The target is Suppressor of kinetochore protein mutant, from Alveolata.

Target sequence: MSDDAAAVKVRTSDGVVVSIPLKAACFSILVKNMVDDASGSINDEEIPLPNVSSKILNKVVQWCEYHVNNPVSVINKPLKMGGRLRDNGVSEWDDKFLELPEKELFDVMLAANFMDIKPLLELCCASLFI

Starting minibinder sequence: ELSFQKPFRQANYRLGDDGTNTLTFPLRKKKTGKVALTVTVTWRKDDPDPSAVDYEFTEPDEDLDEEEREEIELFRRAIPIAIRYVPELLLQ

This is the structural model for those sequences.
Amino acid sequence: MSDDAAAVKVRTSDGVVVSIPLKAACFSILVKNMVDDASGSINDEEIPLPNVSSKILNKVVQWCEYHVNNPVSVINKPLKMGGRLRDNGVSEWDDKFLELPEKELFDVMLAANFMDIKPLLELCCASLFI
Amino acid sequence: ELSFQKPFRQANYRLGDDGTNTLTFPLRKKKTGKVALTVTVTWRKDDPDPSAVDYEFTEPDEDLDEEEREEIELFRRAIPIAIRYVPELLLQ
């Protein structure tokens, strides 16, 4: 078993099995805990994500994969309302990532909450407020 | 091209005489322009427990079409999560 080639399989609410590189998957505390509990068999199991569609999961994975090699922004608090996230310490990449239709932003936020991806959840909340 | 709404930008902030902070967010409007969903978030500035943030939804007692009901249900699931961040992100 090797971390650098390893992947984790998840089953989405619409029945799609998605393979996520281990380093990206570990942004999710839910997934990380299951990997830590497994004794060499996590690559064969499908972790159910009953509240996350494949469309939304792909957005979450995109964010996680980017941040494997790029530090997550520290948000300047309190938010300067009416401006841009990038005026509040958020990177340009994260700012663009969060330019989503309202429904998608909520769905990504709900997914981040379910999967316990706190830095993504905080960014979603900031985007919603600003 | 951006099409999403920013309902929290229109929040009404109130500081009560008893040290209670209140923010009221009009979250959704009907086709008539009337507010269809509002959340009121209440917390105490001097309470160190962030879980002490309370909330209440208010919606008109009116017929809603199916699309409006679906949107309200999404807000009802999502907003309780987001409001935990109101004191930290918006007001210090």

All structures and effects on binding described here are computed predictions, not laboratory measurements.

## Trial 1: L74M and L89I

Applied to the starting binder, our first working design, L74M and L89I are predicted to disfavor binding. In the binder's helix, M74 keeps the target's F106 but loses K103. I89 retains a backbone hydrogen bond to target L79 and gains E122, but gives up K77, C125, A126 and F129. The thinner packing may explain the result, and both substitutions are dropped.

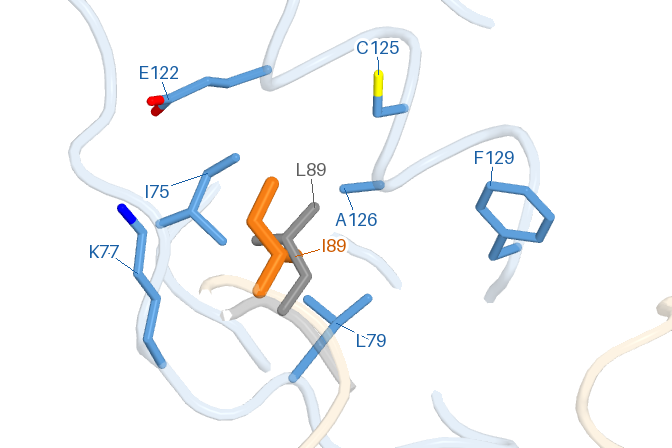
L89I, with the old side chain in gray, the new in orange, and target residues including L79, E122 and F129 in blue. Throughout, dashed lines are the polar contacts of just the one model drawn; some don't hold up in repeat predictions, and the text doesn't count them.

## Trial 2: L74F and I81L

Grafting L74F and I81L onto the working design loosens its predicted grip. F74 trades target K103 for L110, while L81, further along the helix, trades target L121 for M109. Both remain hydrophobic, so shape may be the problem, though neither can be blamed alone.

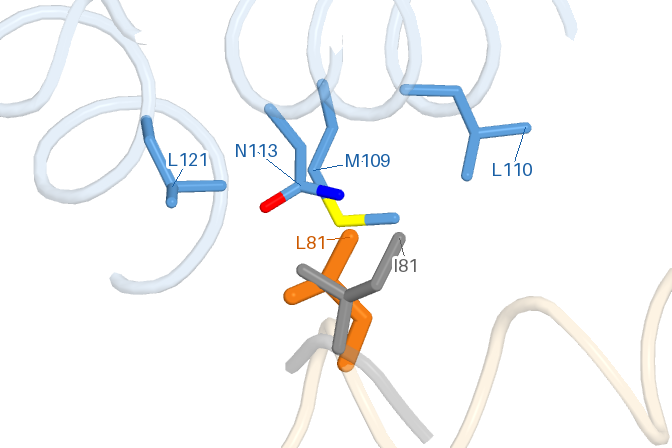
I81L beside target M109, L110, N113 and L121.

## Trial 3: V86S

The modelled complex with V86S is likely looser than with the working design. The helix's V86 rests against target F129, whereas serine finds no stable contact and the binder shifts. A small polar group seems a poor partner for that aromatic ring, so valine stays.

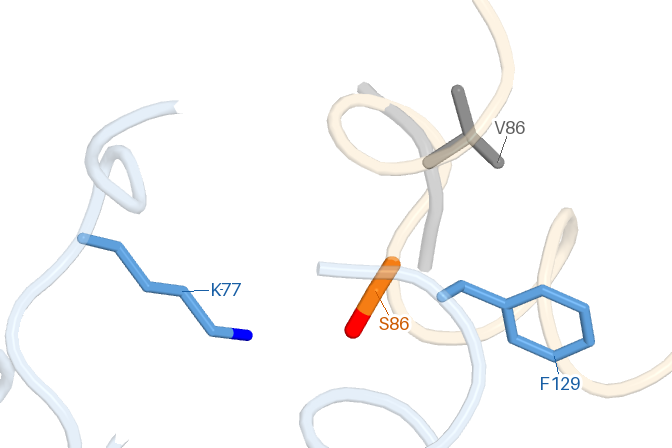
V86S near target K77 and F129.

## Trial 4: Y85T, E88K and L89Y

Together, Y85T, E88K and L89Y are expected to disfavor binding. Y85 spans target L121, E122, C125 and F129, but threonine reaches only C125. K88 switches its salt bridge from target K77 to E122, and Y89 hydrogen-bonds to E122 while losing the backbone bond to target L79. The new polar contacts apparently cannot repay those losses.

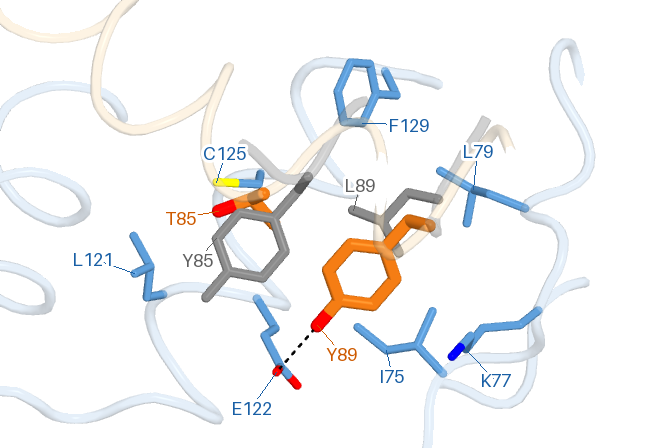
L89Y and Y85T among target residues including L79, L121, E122 and C125.

## Trial 5: F8Y

Adding F8Y leaves the predicted grip about the same. In this binder loop, either ring lies against target L128 and F129, suggesting that the extra hydroxyl matters little. The working design keeps F8.

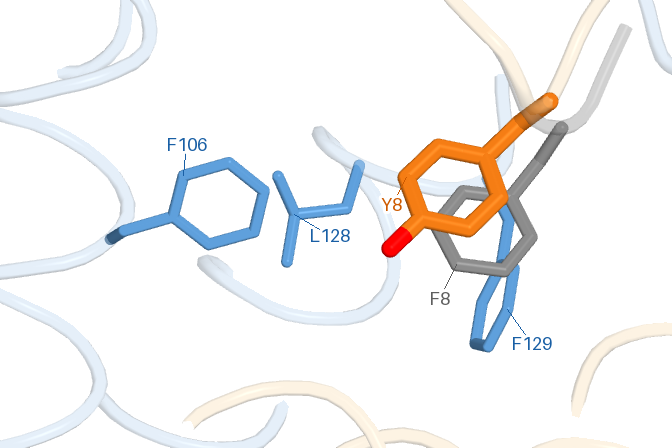
F8Y beside target F106, L128 and F129.

## Trial 6: K6E and A82W

With K6E and A82W, the complex is predicted to be looser. The loop substitution removes a hydrogen bond to the backbone of target S127. W82 keeps alanine's contacts with target M109 and F129 and adds C125 and L128, while binder F8 loses L128. The bulky ring may crowd its neighbors, or the lost bond may matter more.

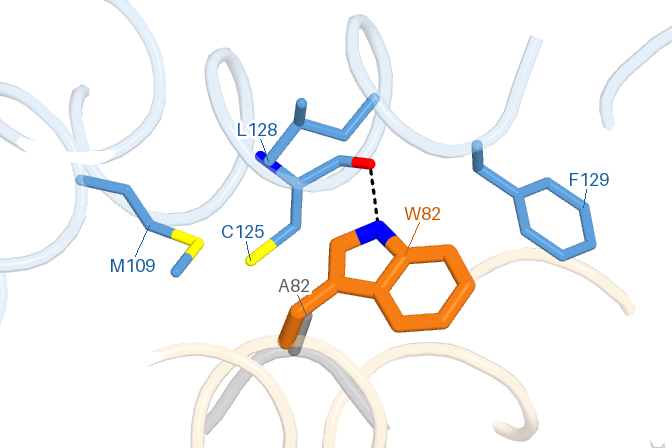
A82W with target M109, C125, L128 and F129.

## Trial 7: R84I and Y85D

Applied to the working design, R84I and Y85D strongly disfavor predicted binding. The variant cannot be placed reliably on the target, so its contacts are unknown. Isoleucine cannot replace arginine's hydrogen bond to target N113, and aspartate would swap a broadly packed ring for a negative charge near target E122.

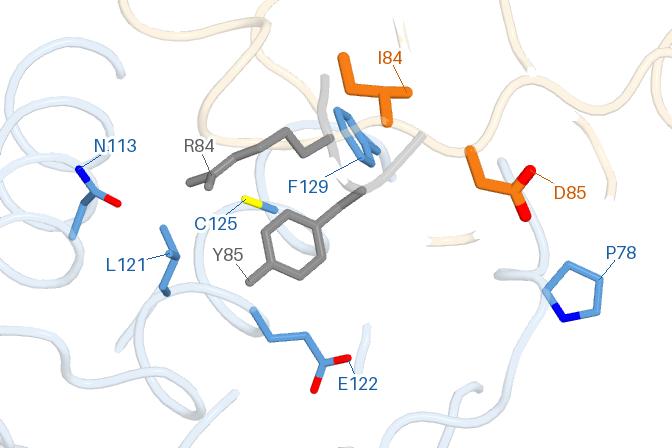
Y85D and R84I laid onto the earlier design's pose, near target N113, L121, E122 and C125.

## Trial 8: F75L, R77Q and L89W

Grafting on F75L, R77Q and L89W leaves the computed grip essentially unchanged. L75 still meets target F106, and Q77 still meets target L110. W89 preserves the backbone bond to target L79 and exchanges F129 for E122. A large ring seems to fit here, but none of these substitutions is kept.

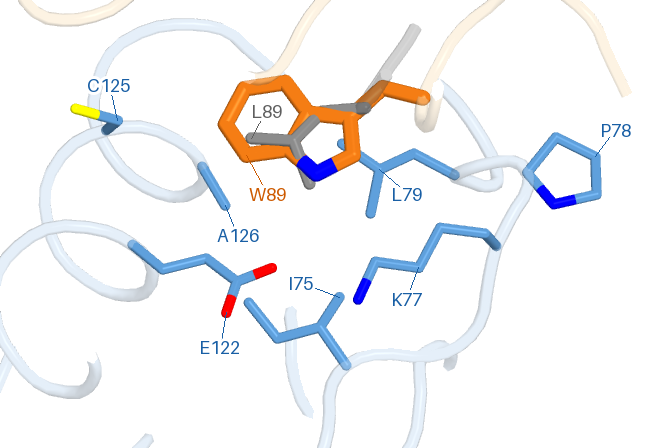
L89W among target residues including K77, L79, E122 and A126.

## Trial 9: L2K

The modelled complex bearing L2K is likely no different in strength. Neither leucine nor lysine holds a steady target contact from this loop position, which may explain the indifference. L2 stays.

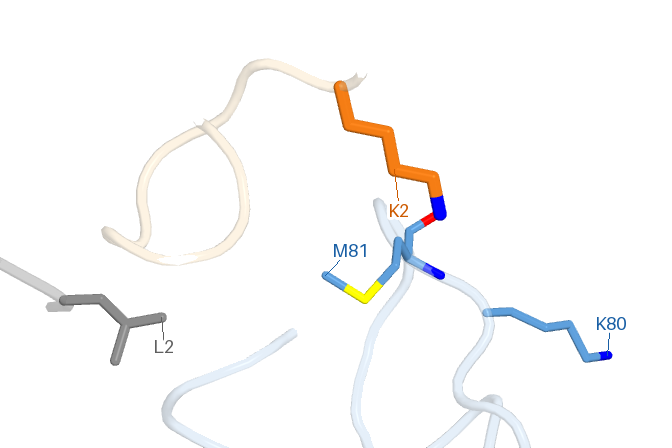
L2K near target K80 and M81, with the old binder laid onto the new pose.

## Trial 10: F8N, A78D and L89K

In combination, F8N, A78D and L89K are predicted to disfavor binding heavily, and no trustworthy arrangement of the complex emerges. Previously, F8 touched target L128 and F129, A78 touched target F106, and L89's target partners included L79 and A126. Polar or charged groups are probably costly to bury against these oily surfaces.

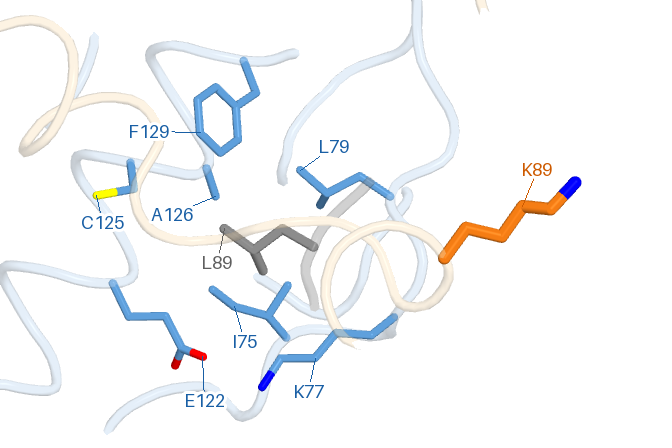
L89K laid onto the earlier design's pose, near target K77, L79, A126 and F129.

## Trial 11: I81V

Grafting I81V onto the working design improves its predicted grip. Valine keeps target N113 and L121 and adds M109, so the smaller side chain may let the helix settle more comfortably. Elsewhere, binder L2 picks up target E102, K103 and F106 as binder F4 and R9 lose contacts, so the benefit may not be purely local. I81V is carried forward.

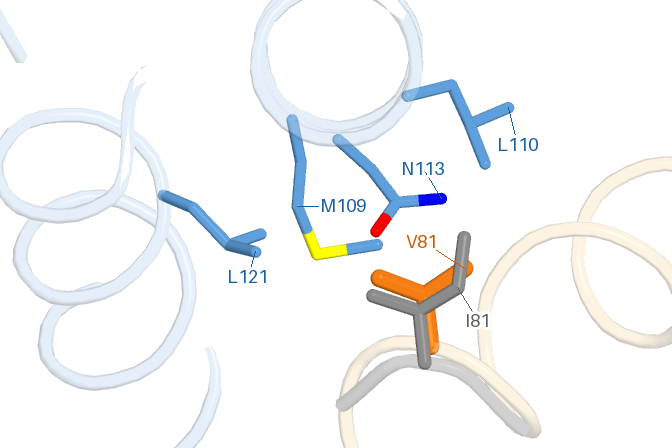
I81V beside target M109, L110, N113 and L121.

## Trial 12: L89F and L90Y

The predicted complex with L89F and L90Y is likely tighter. At the helix's end, F89 keeps the backbone bond to target L79 and trades F129 for E122, while Y90 keeps target M81 and releases F129. The binder's loop now engages that residue through P7 and a backbone hydrogen bond from F8, which may contribute to the gain. Both substitutions join the working design.

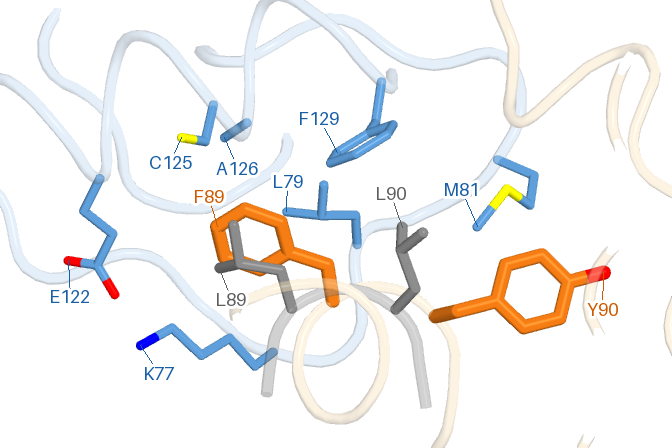
L89F and L90Y with target residues including L79, M81, E122 and F129.

## Trial 13: S3N and F8I

Applied to the new working design, S3N and F8I are expected to disfavor binding. S3's hydrogen bond to target E102 gives way to a glancing contact. I8 still touches target M81 and F129 but loses the backbone bond to the latter. The loop appears less well anchored, and the pair is dropped.

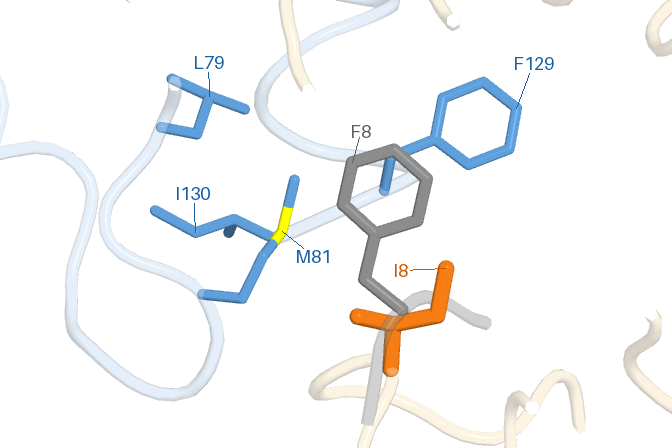
F8I near target L79, M81, F129 and I130.

## Trial 14: V81T, R84K and E88N

Introducing V81T, R84K and E88N greatly loosens the modelled grip. T81 exchanges target L121 for M109, K84 loses arginine's faint contact with target N113, and N88 replaces the salt bridge to target K77 with a hydrogen bond to E122. Added polarity at 81 and the lost charge pair are both plausible causes.

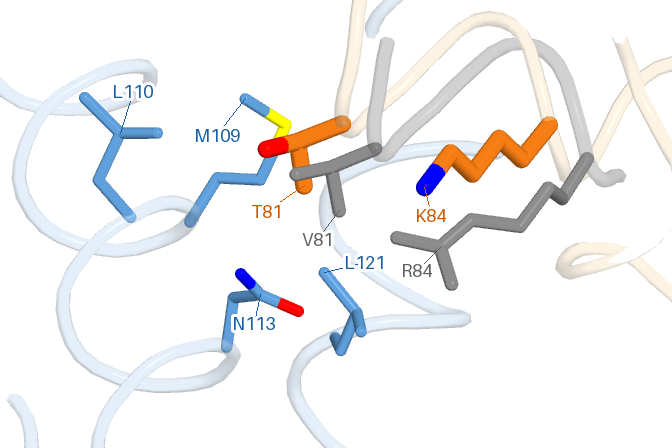
V81T and R84K beside target M109, L110, N113 and L121.

## Trial 15: R9F, L74F and L91N

With R9F, L74F and L91N, the complex is predicted to be tighter, and all are kept. F74 adds target L110 while holding K103 and F106. F9 loses arginine's contacts with target G82 and I130, and position 91 only brushes target P78, as before. Broader packing at 74 is a tempting explanation, but L74F also appeared in the unfavorable trial 2, so it cannot take sole credit.

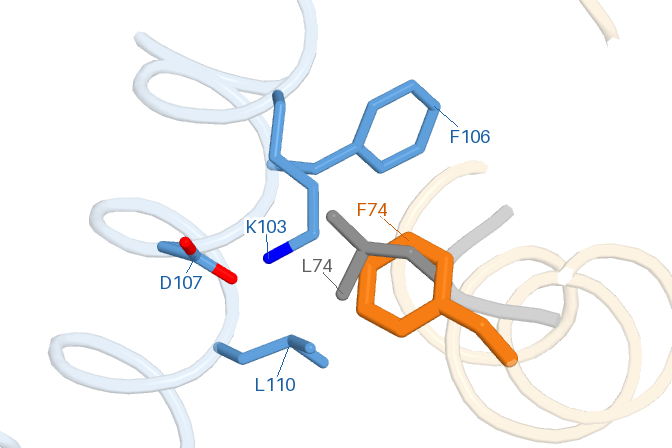
L74F with target K103, F106, D107 and L110.

## Trial 16: A82I, R84E and Y85E

Applied together, A82I, R84E and Y85E sharply disfavor predicted binding. I82 adds target C125 and F129, but E84 loses target N113 and L121. E85 forms a salt bridge with target K118, yet leaves L121 and sits near the like-charged E122. Repulsion and lost packing may outweigh the gains.

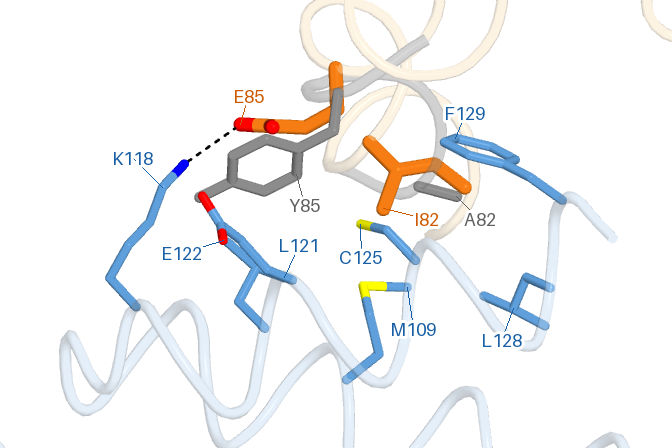
A82I and Y85E among target residues including M109, K118, E122 and C125.

## The final design

The best design comes from trial 15 and carries R9F, L74F, I81V, L89F, L90Y and L91N. It is predicted to bind far better than the start, with a confidently modelled interface.

Final sequence: ELSFQKPFFQANYRLGDDGTNTLTFPLRKKKTGKVALTVTVTWRKDDPDPSAVDYEFTEPDEDLDEEEREEIEFFRRAIPVAIRYVPEFYNQ

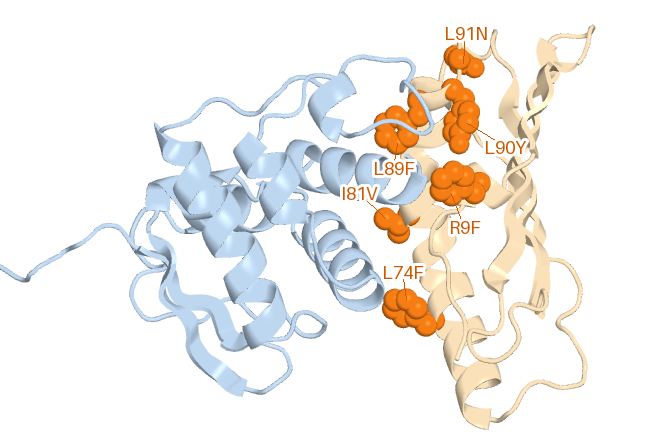
The final complex, with the target in pale blue, the binder in pale orange and side chains that differ from the start as orange spheres.

## What this target wants

The predictions favor a helix with a largely hydrophobic face. Binder F74, F75 and A78 cover target F106, while small residues at 81 and 82 meet target M109. Valine is favored over isoleucine at 81, and over serine at 86, each shown by a lone substitution. V86 joins binder F4, P7, L23, F25 and I83 around target F129.

Toward the helix's end, the favored design has aromatic rings: Y85 against target L121, E122 and C125, F89 against target L79 with its backbone bond intact, and Y90 against target M81. Polar support comes from R84, bonded to target N113, and E88, paired with target K77.

The predictions argue against putting polar or charged groups into the hydrophobic face, acids at 84 and 85, or extra bulk at 82. Most of these warnings come from combined substitutions, so the blame at any one position remains uncertain.